# A nanobody on a putative endonuclease: the interface, residue by residue

The target is a putative endonuclease from Sphingomonadales, possibly one domain of a longer protein: MEKGGWLYMTSDRYRGGIYTGVSSHLQRRIWQHREGSGSVFVREYGFTRLVYAERYDEIEHAIRREKAVKKWRREWKIRLIEAMNPDWEDMFDRLGGAL

The binder is a nanobody, and the run began from this sequence: QVQLQESGGGLVQAGGSLRLSCAASAALSSIQVMGWYRQAPGKERAAAAAANSGGVKYAADSVKGRFTISRDNAKNTVYLQMNSLKPEDTAVYYCAALSYSSGLRLYWGQGTQVTVSS

Modelled complex:
């Protein structure tokens, strides 16, 4: 049984809008966003490309991280994303194996 | 300020392997992202592989399955294991780190040359 949680960011395009979220089941949550059953904000703006993720052993750590990151200026979020994913490629297909 | 020292580059035949090392002057726990970038002759520097503090790893499509990033916390060192090397992997490989201490800006190493011959 997988424990812990994920801090993640989604977007609609290279350096597009950024949605920051937290989930105990990242694959399921991204699927919900893509089907339109997730966040109203994501459905409205189409931020369904997974561009960044972090995993924590405890969901509470991911929640604290998400609260902190949500306060960041857009420039800092971009720097974090691009250090891992400079082209803002969709990471969704990697969730089943690589993450 | 984070200082980075690469080693392990060199000349290798196609199909061969190399292991790059990057020693950091700060504990790896203080570094948000650490990774490897490369610049081939006549091209822009591009990301090859990276890992963040939350255990997520990235690899560019061109190296996926062949390059593996790992860390040794006791030595404050990150490694890039490069297998099944191809001539198109020839480049200067730079270690880079992202830290809060300077506002989430990348620090760069000096680079190490990797040359893959046919």
């Amino acid at each position: 049984m997988e424990k812990g949680g994920w801090l993640y960011m989604t977007s609609d395009r290279y350096r597009g809008g950024i949605y920051t979220g937290v989930s105990s089941h990242l694959q399921r949550r991204i699927w919900q966003h893509r089907e339109g059953s997730g966040s109203v904000f994501v459905r409205e703006y189409g931020f369904t490309r997974l561009v960044y993720a972090e995993r924590y052993d405890e969901i509470e750590h991911a929640i604290r991280r998400e609260k902190a990151v949500k306060k960041w200026r857009r420039e800092w979020k971009i720097r974090l994303i691009e250090a891992m994913n400079p082209d803002w490629e969709d990471m969704f297909d990697r969730l089943g194996g690589a993450l | 300020q984070v200082q980075l020292q690469e080693s392990g580059g060199g000349l290798v035949q196609a199909g061969g392997s190399l292991r790059l090392s990057c020693a950091a002057s700060a504990a790896l726990s203080s570094i948000q992202v650490m990774g490897w970038y490369r610049q081939a002759p006549g091209k822009e520097r591009a990301a090859a592989a990276a890992a963040n503090s939350g255990g997520v790893k990235y690899a560019a499509d061109s190296v996926k399955g062949r390059f593996t990033i790992s860390r040794d916390n006791a030595k404050n060192t990150v490694y890039l294991q490069m297998n099944s090397l191809k001539p198109e992997d020839t480049a200067v490989y730079y270690c880079a780190a992202l830290s809060y201490s300077s506002g989430l800006r990348l620090y760069w190493g000096q680079g190490t040359q990797v040359t893959v011959s046919s």

Both chains are numbered sequentially from their first residue. The structures and binding effects described here were computed, not measured, and would need experiments to confirm them.

The site combines a helix, a strand and nearby loops. In the starting model, the nanobody's CDR3 lay over the target's W72, W76, R79 and L80, with L98, Y100 and L104 supplying the side chains. V33 in CDR1 rested on A83 and M84. CDR2 ran along the strand from Y52 to Y56 and reached M84, P86 and R94. Just past CDR2, binder D61 formed a salt bridge with target R94. Each round changed two binder residues in the best design so far, called the working design.

## The CDR2 turn and the target's strand

Round 1 tested G54→L/K57→N. Both residues are in CDR2: G54 shared a backbone-to-backbone hydrogen bond with the target's R55, and K57 only grazed M84. Model output for G54→L/K57→N: impaired binding to the target. The working design was kept. L54 held the backbone bond and added contact with the target's E54 and Y56, while N57 touched M84 and M91 lightly, so the contacts don't explain the loss.

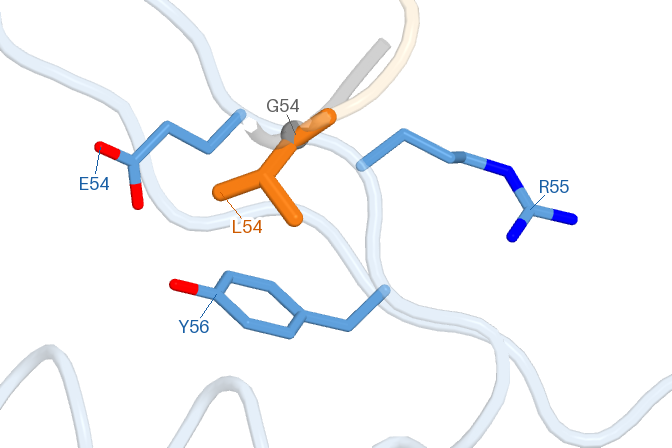
Close-up of G54→L, with the old side chain in gray, the new one in orange and the target's E54, R55 and Y56 in blue. The close-ups each come from a single predicted structure, whose polar contacts are dashed; some don't hold up in repeat predictions, and the text doesn't count them.

Round 2 tested G54→A/V56→Y. G54 had the same backbone bond, and V56, two residues along, was packed against the target's A53, E54, M84 and L99. In the G54→A/V56→Y variant, recognition of the target was predicted to be far poorer, and the working design stayed. The variant had no reliable placement, so there are no new contacts to read. Tyrosine is much larger than valine and may not have fitted among those four residues.

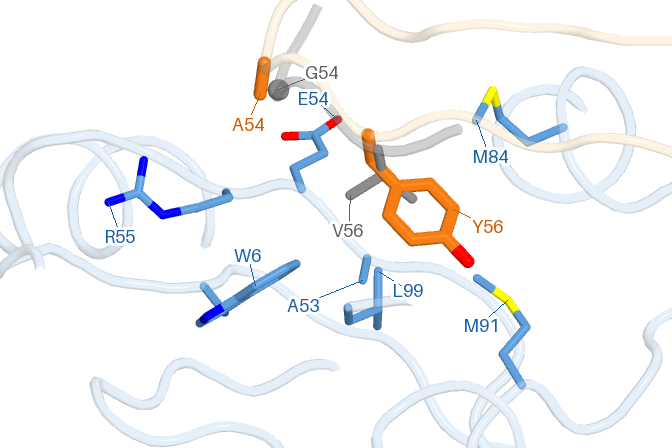
Close-up of G54→A and V56→Y, with the target's W6, A53, E54, R55, M84, M91 and L99.

## CDR3 over the tryptophans

Round 3 tested G54→D/L104→I. Here the CDR2 glycine was paired with L104 of CDR3, which lay against the target's W72 and W76. If G54→D/L104→I is made, binding to the target is likely to be much poorer, so neither change was adopted. Again the model gave no dependable pose. One plausible cause is the new negative charge at binder position 54, close to the target's own E54.

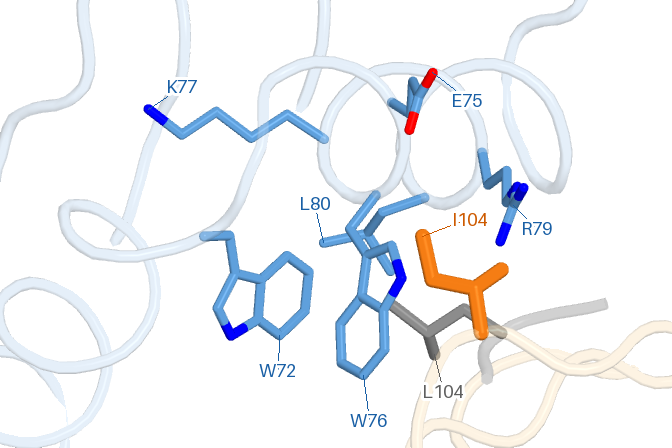
Close-up of L104→I laid onto the earlier design's pose, with the target's W72, E75, W76, K77, R79 and L80.

Round 4 tested Y58→F/L104→W. Y58, at the far end of CDR2, touched the target's M84, P86 and R94; L104 still covered the two tryptophans. Annotation for the binder: Y58→F/L104→W is predicted to make it bind the target much worse. The working design was unchanged. No trustworthy contacts came out of the model, but tryptophan's extra bulk at 104 may have been too much for the space leucine had filled.

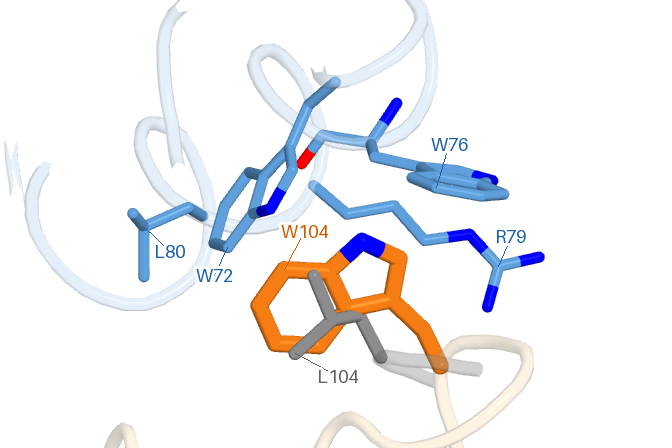
Close-up of L104→W, with the target's W72, W76, R79 and L80.

Round 5 tested I31→F/K57→T. I31 in CDR1 had no steady contact with the target, and K57 brushed M84. Evaluated I31→F/K57→T. This binder is predicted to bind more weakly than the working design, which was retained. F31 also found no steady contact, and T57 only grazed M84 and R94. Elsewhere, the Y100 side chain exchanged its hydrogen bond to R65 for bonds to the backbone of W76 and L80, and L104 came off W72. That lost nonpolar contact may be part of the cost, though neither change was made there.

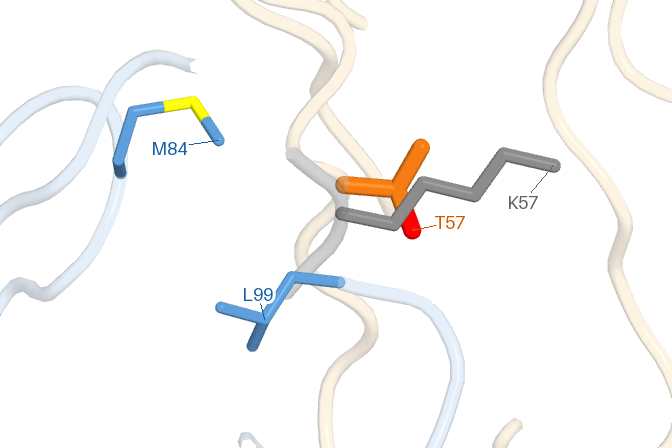
Close-up of K57→T, with the target's M84 and L99.

## The helix end and its flanks

Round 6 tested V33→E/L98→Y. V33 in CDR1 sat on the target's A83 and M84, and L98 in CDR3 sat on L80 and A83. Model output for V33→E/L98→Y: severely impaired binding to the target. The working design carried on as before. The pose was too uncertain to show new contacts. Glutamate would put a charge against a nonpolar surface, which probably hurt.

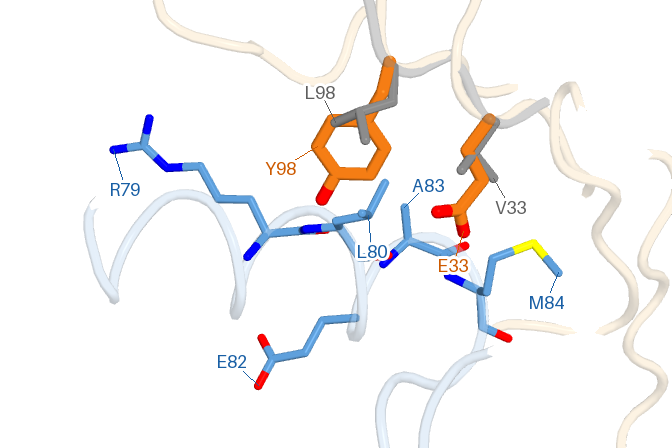
Close-up of V33→E and L98→Y laid onto the earlier design's pose, with the target's R79, L80, E82, A83 and M84.

Round 7 tested S53→Y/G54→L. S53 lightly touched the target's Y56, and its neighbor G54 kept the backbone bond to R55. In the S53→Y/G54→L variant, recognition of the target was predicted to be much poorer, and both changes were dropped. No firm pose emerged. Two small neighbors had become two large ones, so crowding against the strand is a reasonable guess.

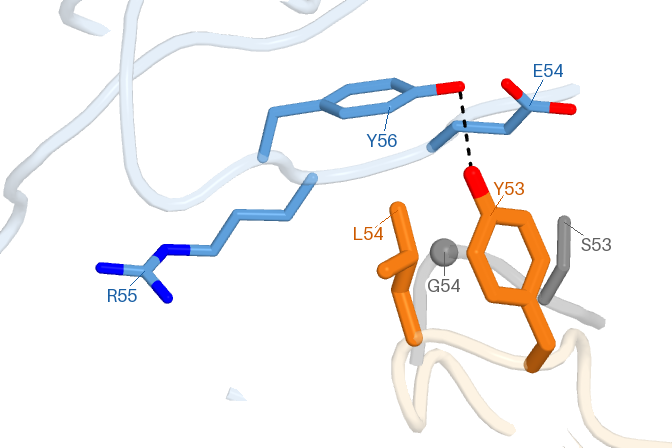
Close-up of S53→Y and G54→L, with the target's E54, R55 and Y56.

Round 8 tested A59→N/G103→Y. A59, just after Y58, skimmed the target's R94, while G103 in CDR3 made a hydrogen bond to R79 through its backbone. If A59→N/G103→Y is made, binding to the target is likely to be far poorer, and the working design remained. The model offered no secure contacts. A large tyrosine side chain where glycine had none may have kept CDR3 from sitting as close.

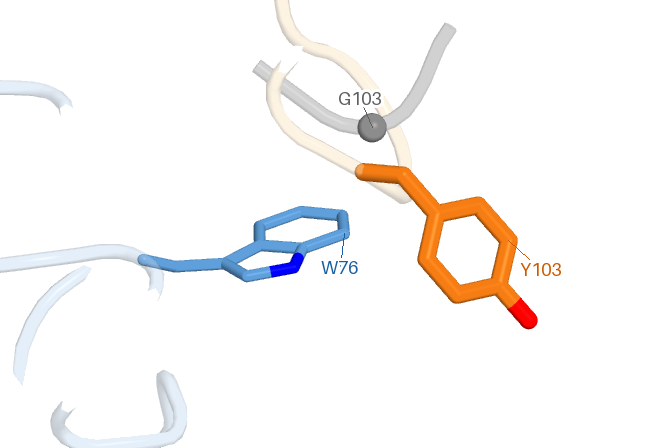
Close-up of G103→Y laid onto the earlier design's pose, with the target's W76.

## CDR1 and CDR3 around W72 and L80

Round 9 tested Q32→L/L104→M. Q32 in CDR1 barely reached the target's R65, and L104 rested on W72 and W76. Annotation for the binder: Q32→L/L104→M is predicted to make it bind the target better. Both changes entered the working design. L32 now packed against W72 and L80, M104 covered W72, W76 and L80, and the backbone of G103 gained a hydrogen bond to W76. The added nonpolar contact probably helped, but the pair cannot be separated.

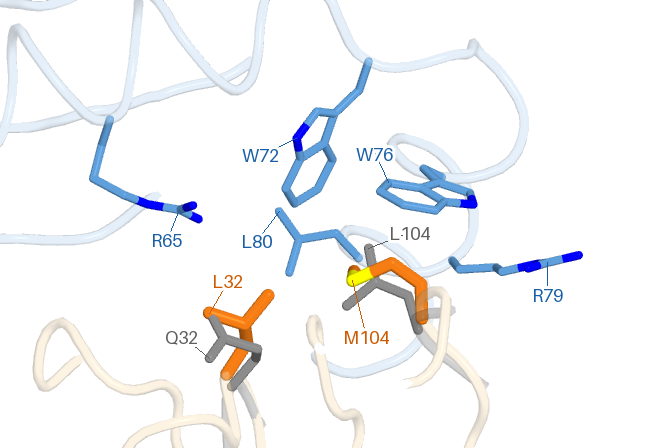
Close-up of Q32→L and L104→M, with the target's R65, W72, W76, R79 and L80.

Round 10 tested L32→Y/Y58→F. L32 had its new contacts with W72 and L80, and Y58 lay against M84 and P86. Evaluated L32→Y/Y58→F. This binder is predicted to bind far more weakly than the working design, which was kept. With no settled pose, the reason is open; tyrosine is bulkier than leucine and may not have fitted at 32.

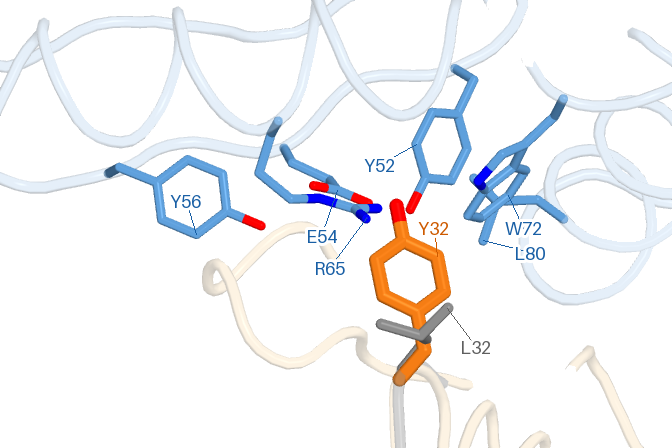
Close-up of L32→Y laid onto the earlier design's pose, with the target's Y52, E54, Y56, R65, W72 and L80.

Round 11 tested V56→A/M104→G. V56 still touched A53, E54, M84 and L99, and M104 covered W72, W76 and L80. Model output for V56→A/M104→G: severely impaired binding to the target. Neither change was taken up. The model could not place the variant with confidence, but both changes cut away nonpolar side chain, which likely left the surface poorly covered.

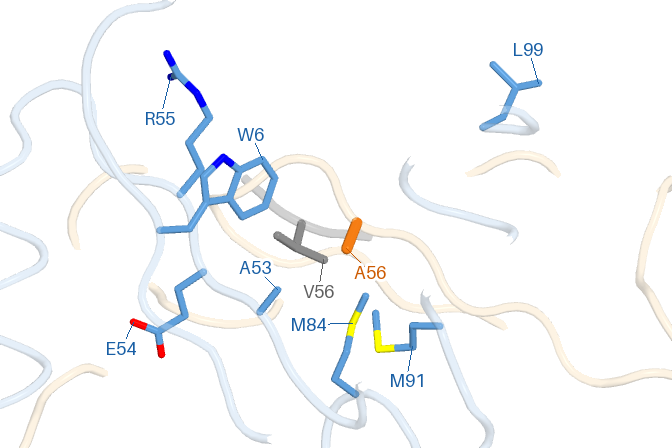
Close-up of V56→A, with the target's W6, A53, E54, R55, M84, M91 and L99.

Round 12 tested L32→R/Y58→E. The old residues were L32, on W72 and L80, and Y58, on M84 and P86. In the L32→R/Y58→E variant, recognition of the target was predicted to be much poorer, leaving the working design in place. No contacts could be assigned reliably. Both changes put charge where the contacts had been largely nonpolar, a likely penalty.

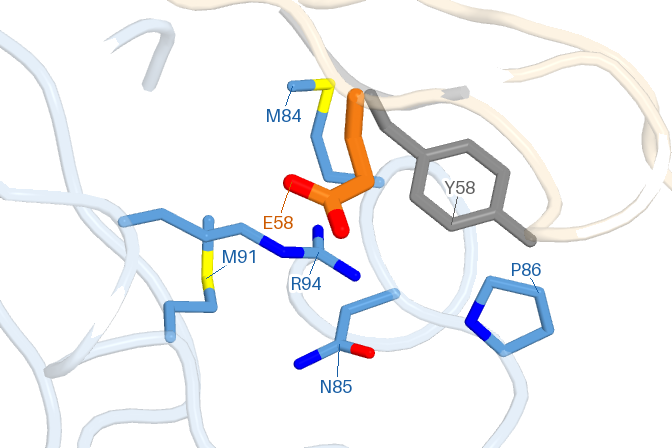
Close-up of Y58→E laid onto the earlier design's pose, with the target's M84, N85, P86, M91 and R94.

## CDR2 around M84

Round 13 tested G55→N/Y58→I. G55, at the CDR2 turn, just touched the target's L99, and Y58 lay on M84 and P86. If G55→N/Y58→I is made, binding to the target is likely to be better, so both changes were carried forward. N55 grazed R55 instead, I58 kept M84 but left P86, and G103 lost its bond to W76. The contacts, if anything fewer, don't explain the gain.

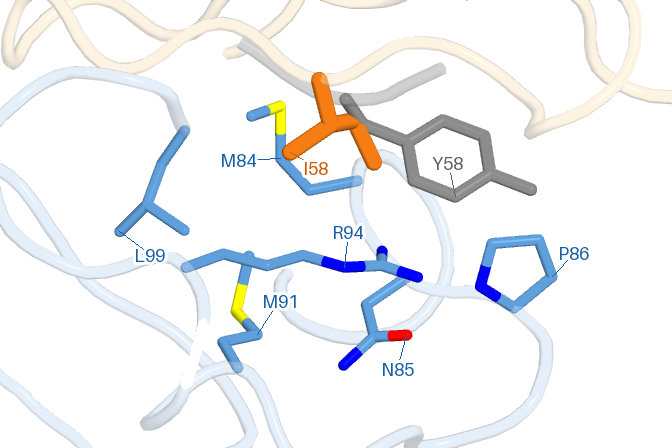
Close-up of Y58→I, with the target's M84, N85, P86, M91, R94 and L99.

Round 14 tested A50→S/A51→R. A50 packed on the target's M84 from the start of CDR2, and A51 only brushed it. Annotation for the binder: A50→S/A51→R is predicted to make it bind the target no differently. The working design was left alone. S50 and R51 touched M84 much as the alanines had. The Y37 side chain gained a bond to the backbone of A83, S53 bonded to Y56, and I58 reached M91; L32 left L80, V56 left M84, and M104 lost a backbone bond to R79. These shifts may simply have offset one another.

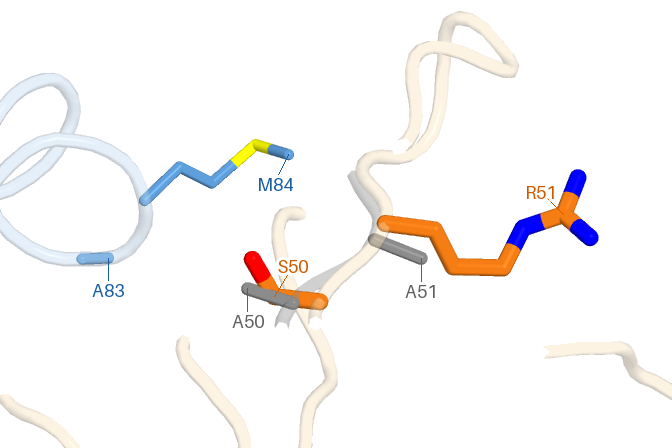
Close-up of A50→S and A51→R, with the target's A83 and M84.

Round 15 tested S53→D/K57→P. S53 lightly touched the target's E54 and Y56, and K57 did the same to M84 and L99. Evaluated S53→D/K57→P. This binder is predicted to bind far more weakly than the working design, which stood. D53 kept only Y56, and P57 had no steady contact. V56 gained R55, I58 gained M91, and M104 exchanged its backbone bond to R79 for packing on it. Aspartate's charge near the target's E54 may have been unfavorable.

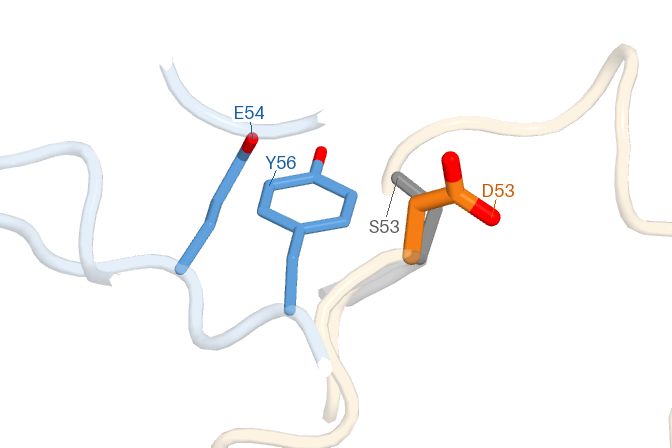
Close-up of S53→D, with the target's E54 and Y56.

## CDR3, CDR1 and the helix from W76 to A83

Round 16 tested L98→V/Y100→R. L98 covered the target's L80 and A83, and Y100 lay on W72 and W76. Model output for L98→V/Y100→R: impaired binding to the target. The changes were set aside. V98 barely met A83, and R100 kept W72 but not W76; M104 again packed on R79 in place of its backbone bond. Less nonpolar coverage is the likely reason.

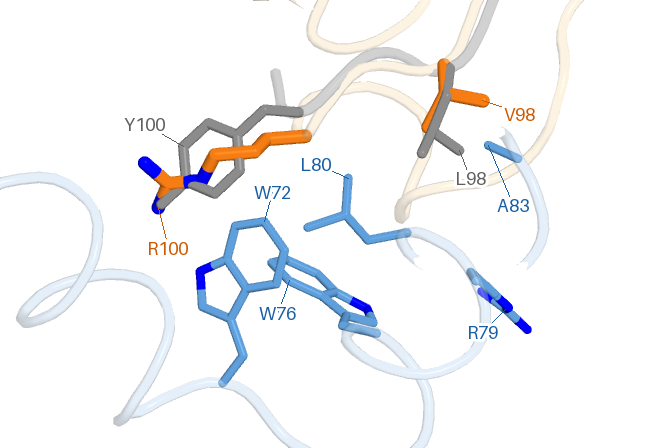
Close-up of L98→V and Y100→R, with the target's W72, W76, R79, L80 and A83.

Round 17 tested L32→R/A50→Y. L32 packed on W72 and L80, and A50 on M84. In the L32→R/A50→Y variant, recognition of the target was predicted to be far poorer, and the working design held. R32 lost W72 and lay beside R65, where two positive charges probably repelled each other. Y50 stayed on M84 and its side chain bonded to the backbone there. I58 gained M91, binder R105 came near R79, also positive, and M104 lost its backbone bond.

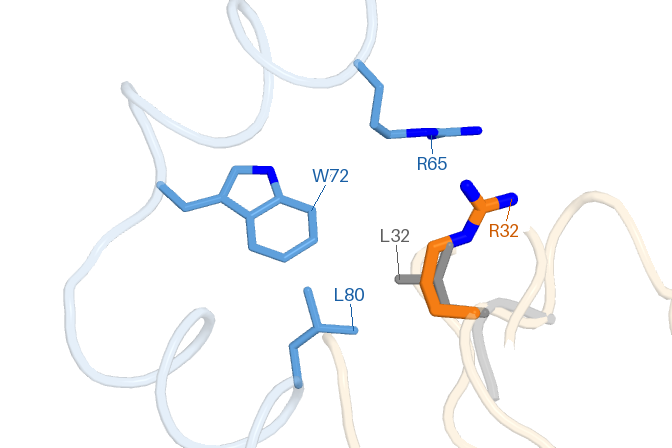
Close-up of L32→R, with the target's R65, W72 and L80.

Round 18 tested I58→V/M104→E. I58 sat on the target's M84, while M104 covered W72, W76 and L80 and bonded to R79 through its backbone. If I58→V/M104→E is made, binding to the target is likely to be poorer, so the working design was retained. V58 kept M84, but E104 had no steady contact. L98 left A83 and G103 lost its bond to R79, though the Y100 side chain bonded to the backbone of W76. Charged glutamate is probably a poor stand-in for methionine beside tryptophans.

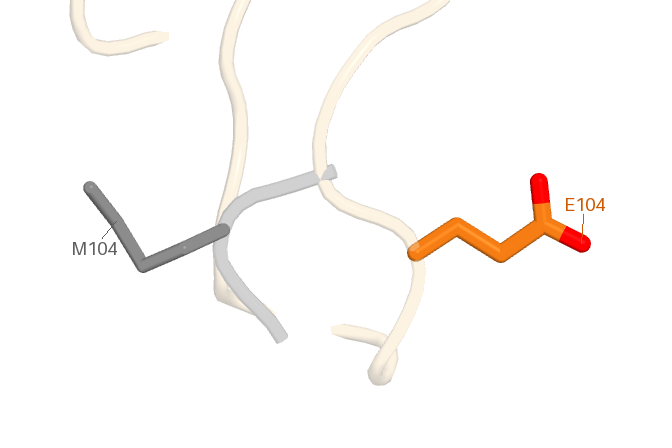
Close-up of M104→E with the old binder laid onto the new pose, where no target residue is close enough to be drawn.

Round 19 tested I58→F/M104→E, changing the same two residues, with the same contacts to lose. Annotation for the binder: I58→F/M104→E is predicted to make it bind the target much worse. Neither change was kept. F58 touched M84, N85, M91 and R94, more than isoleucine had, while E104 kept W76 and the backbone bond to R79, and Y100 left W72. With glutamate at 104 in both rounds, phenylalanine at 58 fared worse than valine, perhaps because of its size.

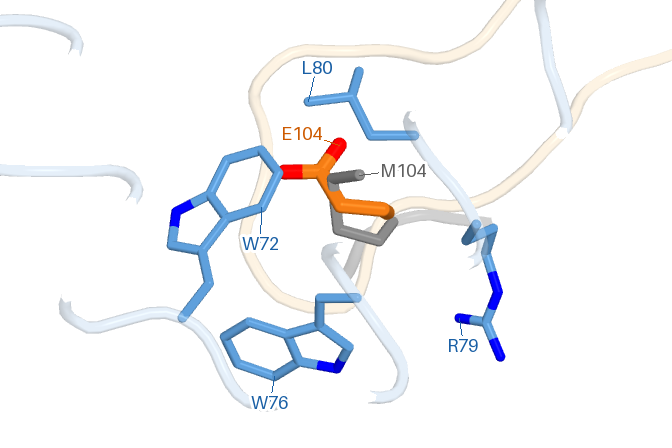
Close-up of M104→E, with the target's W72, W76, R79 and L80.

## What this target wants from a binder

The best design overall was the one set in round 13, which differs from the start by Q32→L, L104→M, G55→N and Y58→I and is predicted to bind better: QVQLQESGGGLVQAGGSLRLSCAASAALSSILVMGWYRQAPGKERAAAAAANSGNVKIAADSVKGRFTISRDNAKNTVYLQMNSLKPEDTAVYYCAALSYSSGMRLYWGQGTQVTVSS

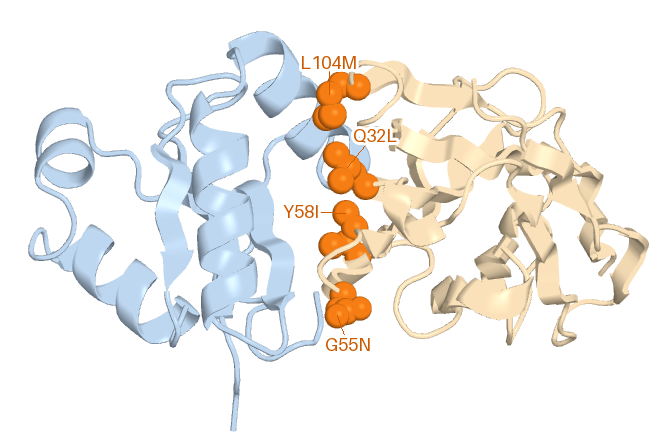
The whole final complex, with the target in pale blue, the binder in pale orange and the side chains that differ from the start as orange spheres.

Its modelled interface is only moderately certain, and since every round changed two residues, these lessons are about what the predictions favor.

They favor nonpolar side chains of the right size over the target's helix and W72. At binder position 104, methionine did well alongside L32, while isoleucine, tryptophan, glycine and glutamate all appeared in weaker variants. At 32, leucine suited W72 and L80; tyrosine and arginine did not fare well. Leucine at 98, valine at 33 and the aromatic Y100 are worth keeping, as their few replacements all came with losses.

In CDR2, valine at 56 looks well sized, since both tyrosine and alanine came with large drops. Isoleucine is the best choice seen at 58, where phenylalanine, glutamate and valine all sat in poorer variants. G54 is best left as glycine, small residues are the safer choice at 53, and G103 in CDR3 also seems best without a side chain. N52, which bonds to the target's Y52 and A53, and D61, which pairs with R94, were never varied, but their contacts argue for keeping them.

The things to avoid are charge against the tryptophans, L80 or M84, negative charge near the target's E54, positive charge near R65, and bulk where the binder has a small residue close to the strand.